# Minibinder edits against a Ppx/GppA family phosphatase

The target was a Ppx/GppA family phosphatase from Peptacetobacter sp.

Target sequence: MKLGVIDIGTNSMRLLIADIVENNLINRKKYVNTTRIGQGVDKNGYITLEAMDRNINALKEYREKCIECKCEKIYCLGTSAIRDSKNKEEFLKRAKEEANIDVEVIEGSKEAELGFLGVINGINKKDDILVLDIGGGSTEFIFGNVDGIKKSKSVNIGALRLTEKFLASGYTDEAFLKMNRFINDQIKEIISDLKKENINCICG

Starting minibinder: GYPLELAEPEEARRANDRIDPDLAQEFRRFSVDGVTLVAGIAVQPSSDGNPDDVDVFVFFVNARGRRFPLFLLRLRR

This is the structural model for those sequences.
């Protein structure tokens, strides 16, 4: 069974195409489009027309890739930017009518659970696993196994946050060292907590 | 399972050249002020310590292909 899964995040839209064979994901194909559905959101929490058009066009492209790859089903998940917008119903309607994509808007806890289960299913073991989910403003450390999440912690390090804090004045050795020291200070507590656990694998 | 360790920042920076590009996996792409960054991870046997240890490098890659380390974890076997 070949599936396409689309994830509409605040900064980017991602597509995973994979085969499911005996509960394993194989022949993975991944695509990323920096669609920035949250960019230019007005003061009232509306998705702008420009952002809608951009994201609807990305959905059309991803549907074409799924059809070309002969996907039997396409799942599309809407996350925080869509979930919290005042005009999400207009976006959902346009996705259906213009791109023929049904968008399921999910809660943040469900989003984290689905991300973790996706990693665990790829491993197909009872092993305890640490997943690192690096975002723009934070990184989530998610520890668990096939039975579920045992520990998770969000740390305020991320691509946008680090770039703005340390690299705005240049990509110097001094700036990178300051950044690395800051990162270590921010994560040392969760790493210390995880030392007590038996970790079999670390993945992103 | 294995005990987890966080390497010192300076060790993470020095180790950047030891990342095997064939073991590096990119898992998240960001656009930050018009600059593309890709988050990556590489899981590989330790090359400068106990060979049973596993090094886990976490890094960004920019559009020019330059890699900057974020941190280095080690699993002691």
């Amino acid at each position: 069974m070949k599936l396409g899964v689309i994830d509409i995040g605040t900064n980017s839209m991602r597509l995973l195409i994979a085969d499911i064979v005996e509960n394993n994901l194989i022949n993975r194909k991944k695509y990323v489009n920096t669609t920035r559905i949250g960019q230019g959101v007005d003061k009232n929490g509306y998705i702008t027309l420009e952002a809608m058009d951009r994201n609807i066009n990305a959905l059309k492209e991803y549907r074409e890739k799924c059809i070309e790859c002969k996907c039997e089903k396409i799942y599309c998940l809407g996350t925080s930017a869509i979930r919290d917008s005042k005009n999400k119903e207009e976006f959902l309607k346009r996705a259906k009518e213009e791109a023929n994509i049904d968008v399921e808007v999910i809660e943040g806890s469900k989003e984290a659970e689905l991300g973790f289960l996706g990693v665990i299913n790829g491993i197909n073991k009872k092993d305890d696993i640490l997943v690192l989910d690096i975002g723009g403003g934070s990184t989530e450390f998610i520890f668990g196994n096939v039975d579920g999440i045992k520990k998770s912690k969000s740390v305020n390090i991320g691509a946008l946050r680090l770039t703005e804090k340390f690299l705005a004045s240049g990509y110097t050795d001094e700036a990178f060292l300051k950044m690395n020291r800051f990162i270590n200070d921010q994560i040392k507590e969760i790493i210390s907590d995880l030392k007590k656990e038996n970790i079999n694998c670390i993945c992103g | 399972g294995y005990p987890l360790e966080l390497a010192e920042p300076e060790e993470a920076r020095r180790a950047n050249d030891r990342i095997d590009p064939d073991l590096a996996q990119e898992f998240r792409r960001f656009s930050v002020d018009g600059v593309t960054l890709v988050a990556g991870i590489a899981v590989q046997p330790s090359s400068d310590g106990n060979p049973d240890d596993v090094d886990v490098f976490v890094f960004f890659v920019n559009a020019r292909g330059r890699r900057f380390p974020l941190f280095l974890l080690r699993l002691r076997r």

Every structure and binding outcome described here was predicted by computer, not measured.

## The binder's helix and first strand

Trial 1, P9A, scored far below the starting design, which remained the incumbent. Pro9, in the binder's helix, had rested against the target's Asn180, Arg181 and Asn184. With alanine, the model could not place the binder reliably, suggesting that proline's ring supplied a close fit or useful rigidity.

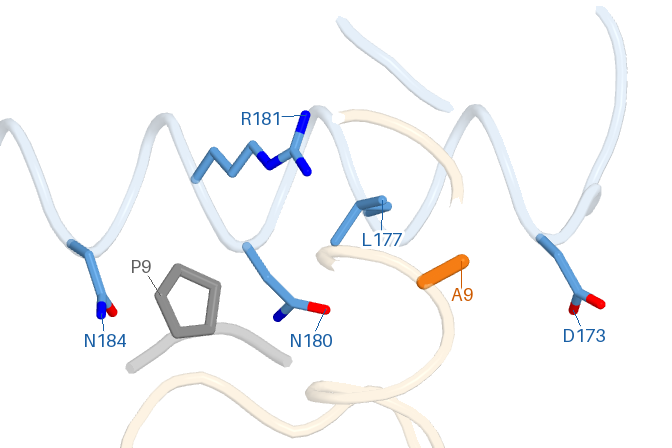
P9A laid onto the earlier pose near target Asn180, Arg181 and Asn184, with the old side chain gray, the new one orange and target residues blue. Dashes in these pictures mark polar contacts in a single prediction; a bond that most other predictions lack is treated as absent in the text.

In trial 2, L4M left computed binding about level, and the incumbent stayed. Leu4, on the binder's first strand, lay against the target's hydrophobic Ile191, Leu194 and Ile199. Methionine kept those contacts and reached target Leu130, without evident benefit.

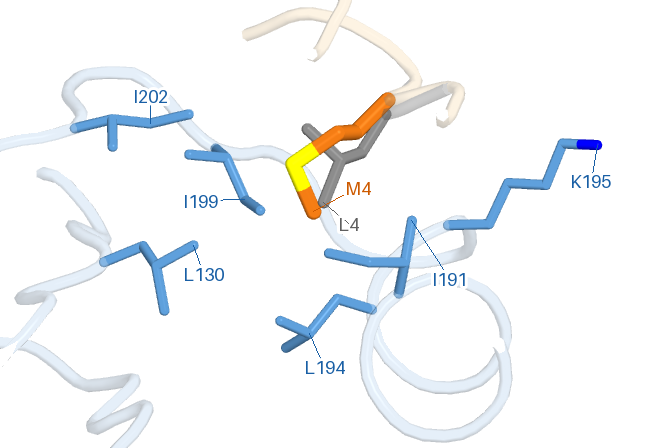
L4M beside target Leu130, Ile191, Leu194 and Ile199.

L4Q, in trial 3, made the design far less likely to bind, by the model, and no dependable pose emerged. Glutamine resembles methionine in size, so the likely problem was its polar amide facing a greasy patch.

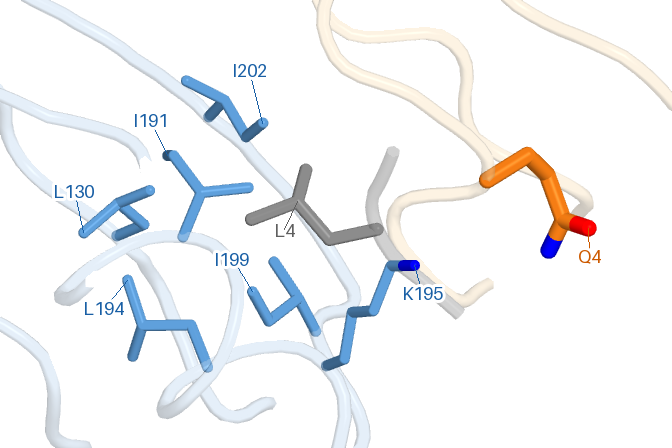
L4Q laid onto the earlier pose near target Ile191, Leu194 and Ile199.

Trial 4 combined L4I and F60L, and computed binding went up, making this the new incumbent. Ile4 retained leucine's partners and added target Lys195. Leu60, on the fourth strand, touched target Ala159 as phenylalanine had. Binder Leu37 now met target Ala159 and Thr163, and binder Phe30 reached target Leu160, while a few other contacts faded. The smaller leucine may have let its neighbors settle, but neither edit was tested alone.

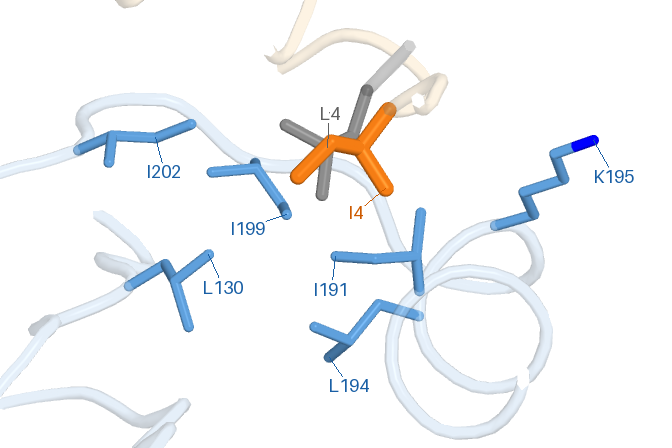
L4I beside target Ile191, Leu194, Lys195 and Ile199.

## The fifth strand and the helix

F68P, in trial 5, scored far below the incumbent. Phe68, on the binder's fifth strand, had nestled among the target's Leu167, Tyr171, Phe176 and Met179; proline reached only Phe176. Losing the aromatic ring probably left this hydrophobic cluster uncovered, and proline, lacking a backbone NH, may also have disturbed the strand.

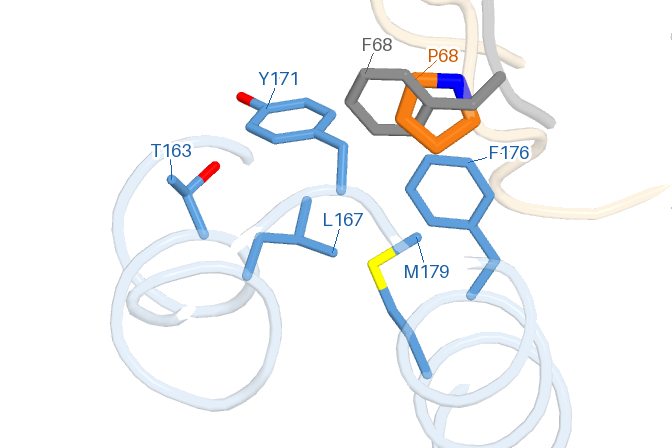
F68P beside target Leu167, Tyr171, Phe176 and Met179.

Trial 6 paired P9N with R66S, and computed binding fell steeply. Binder Pro9 had touched target Asn180, Arg181 and Asn184, while Arg66, on the fifth strand, had lain against target Tyr171 and Phe176. The variant's placement was too uncertain to interpret. Losing proline might suffice, given trial 1, but serine's share could not be separated.

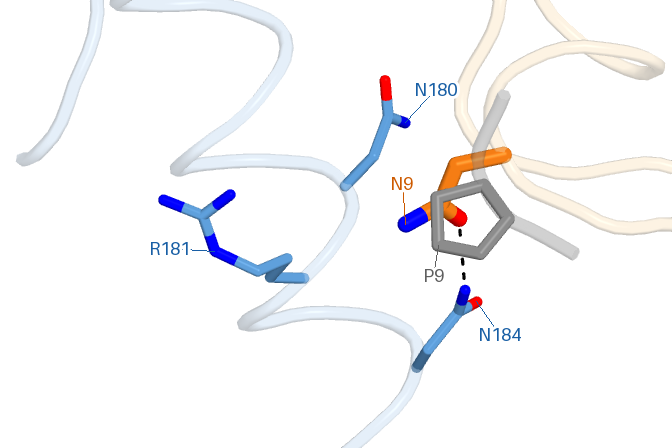
P9N near target Asn180, Arg181 and Asn184.

## The sheet facing target Ile134 and Ala159

With A39V, trial 7 was less likely to bind than the incumbent, by the model. Ala39, on the binder's third strand, had only grazed target Ile134. Valine pressed against it, as did binder Ile41 and Val58, but binder Phe27 lost it, and binder Arg13 left target Phe176 and Asn180. The extra bulk may have shifted an already snug fit.

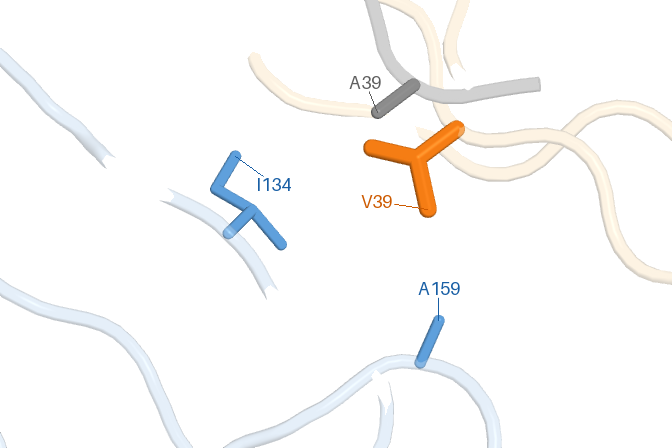
A39V beside target Ile134 and Ala159.

Computed binding went down with F30Y in trial 8. Phe30, on the binder's second strand, had covered the target's Gly135, Gly136, Ala159 and Leu160. Tyrosine hydrogen-bonded to the backbone of target Ile134 but gave up Leu160. The new bond perhaps failed to repay the cost of burying a hydroxyl.

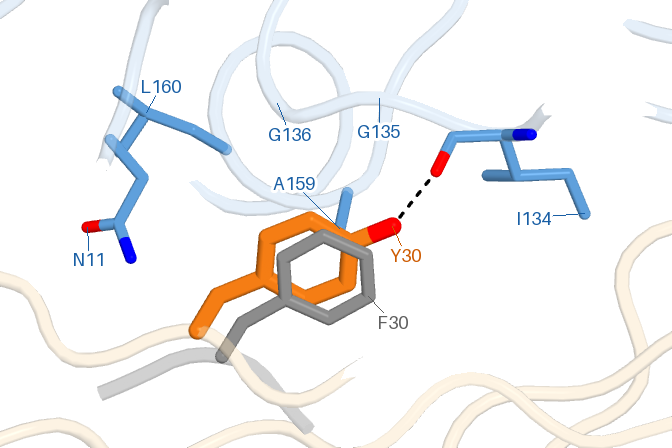
F30Y beside target Ile134, Gly135, Gly136, Ala159 and Leu160.

Trial 9, L37A, scored below the incumbent. Leu37, on the binder's third strand, had spanned target Ala159 and Thr163, whereas alanine, apparently too short, made no lasting contact. Farther away, binder Glu10 lost its salt bridge to target Arg181.

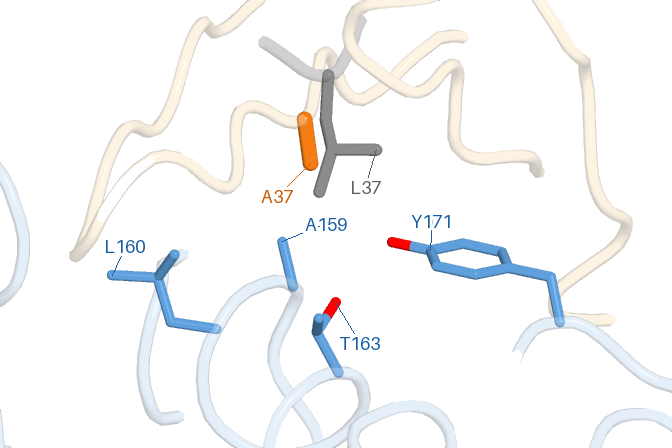
L37A near target Ala159 and Thr163.

G1R and L60F together, in trial 10, sent computed binding sharply down. Like glycine, arginine at the binder's N-terminus only brushed the target, now near Lys195, Lys196 and Asn198, and binder Tyr2 lost its backbone hydrogen bond with target Ile199. Phe60 kept target Ala159 and added Ile134, but the contacts of binder Phe30 with target Leu160 and binder Leu37 with target Thr163 disappeared. Both had arrived with Leu60, hinting at crowding by the ring, although charge repulsion at Arg1 could also have contributed.

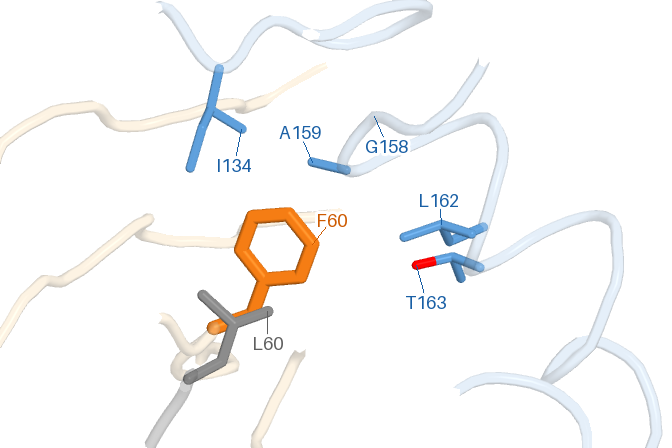
L60F beside target Ile134, Ala159 and Thr163.

In trial 11, L37F left the design less likely to bind, by the model. Phenylalanine retained target Ala159 but, like alanine, lost Thr163. With both smaller and larger replacements scoring below it, leucine seemed to offer the appropriate size and shape.

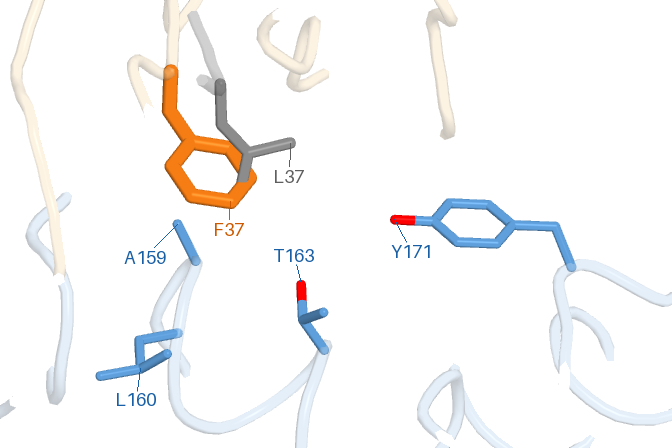
L37F near target Ala159 and Thr163.

## The helix and the N-terminal segment

Trial 12, E10D, scored about even with the incumbent, which was retained. Glu10, in the binder's helix, had leaned on target Leu177 and formed a salt bridge with target Arg181. The shorter aspartate scarcely reached Leu177 and lost the bridge, and binder Arg13 lost its own to target Asp173. Neither bridge therefore appeared essential.

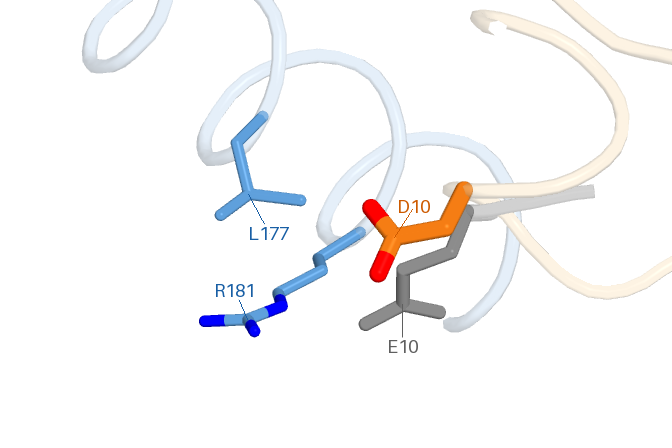
E10D near target Leu177 and Arg181.

Computed binding dropped heavily with E10I in trial 13, and the model found no trustworthy pose. Since aspartate was tolerated, the missing bridge alone was an unlikely cause. This position may need negative charge or polarity near target Arg181, or may accommodate a branched hydrophobic side chain poorly.

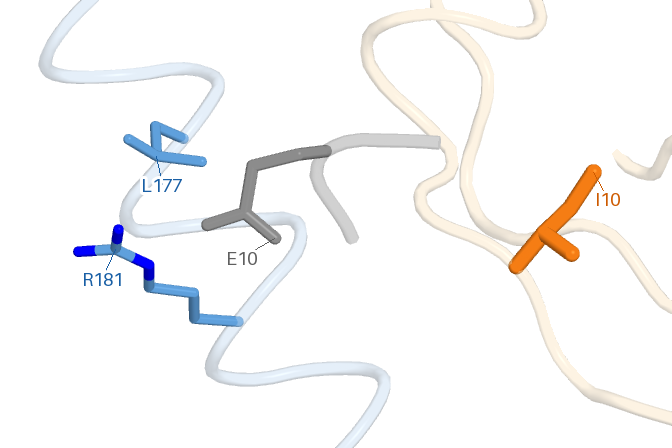
E10I laid onto the earlier pose near target Leu177 and Arg181.

Trial 14 repeated P9A, now alongside Ile4 and Leu60, and scored far below the incumbent. The binder's position was again uncertain, so those edits apparently did not compensate for losing proline against target Asn180, Arg181 and Asn184.

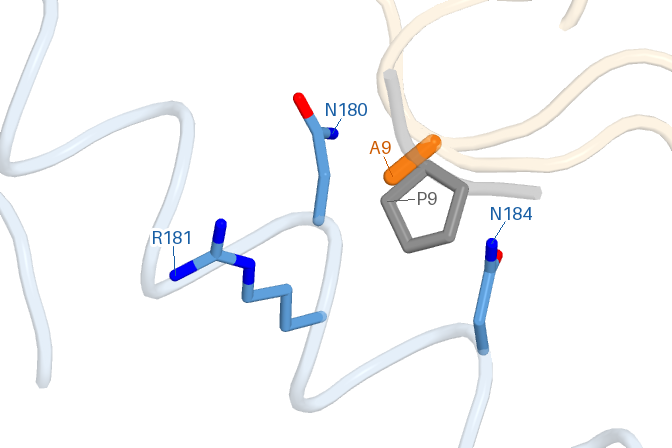
P9A near target Asn180, Arg181 and Asn184.

P3R, in trial 15, scored above the incumbent and replaced it. On the binder's first strand, both proline and arginine only skimmed target Lys195 and Glu197, so direct contacts did not explain the gain. However, binder Gly1 and Tyr2 gained backbone hydrogen bonds to target Asn198, and binder Gln25 hydrogen-bonded to target Arg28, while binder Arg13 and Ile41 lost some packing. Removing proline may have freed the N-terminal backbone to lie against the target's loop.

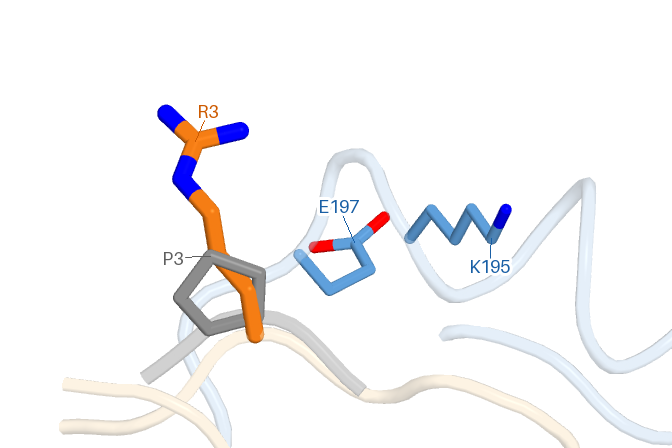
P3R near target Lys195 and Glu197, with the old binder laid onto the new pose.

## What the target wants from a binder

The best design carried P3R, L4I and F60L. It scored far above the start, with a confidently predicted interface.

Final sequence: GYRIELAEPEEARRANDRIDPDLAQEFRRFSVDGVTLVAGIAVQPSSDGNPDDVDVFVFLVNARGRRFPLFLLRLRR

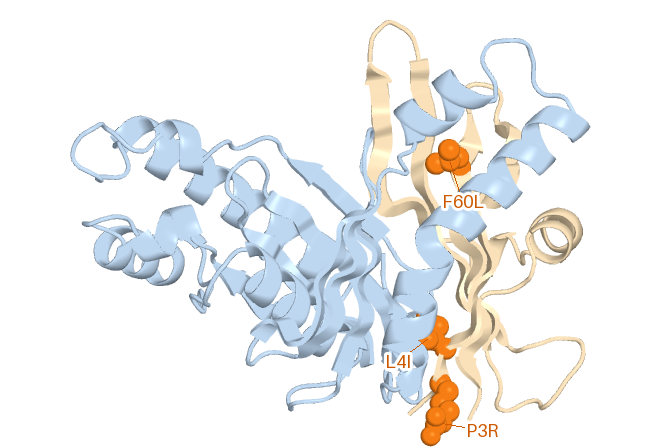
The final complex, target pale blue and binder pale orange, with side chains changed from the start as orange spheres.

The predictions favored a hydrophobic side chain at binder position 4 against target Ile191, Leu194 and Ile199, proline at 9, and an acidic residue at 10 near target Arg181. Phenylalanine at binder position 68 covered the cluster around target Tyr171 and Phe176. Around target Ile134 and Ala159, fit appeared to matter more than added contacts, favoring binder Phe30, Leu37, Ala39 and, less certainly, Leu60. Arginine was preferred to proline at binder position 3, possibly for backbone freedom. Binder Leu6, Phe71 and Leu73 supplied further hydrophobic packing but were never varied.

The predictions argued against a polar side chain at binder position 4, replacing Pro9, isoleucine at 10, proline at 68, a hydroxyl at 30, extra bulk at 39, and shrinking or enlarging Leu37.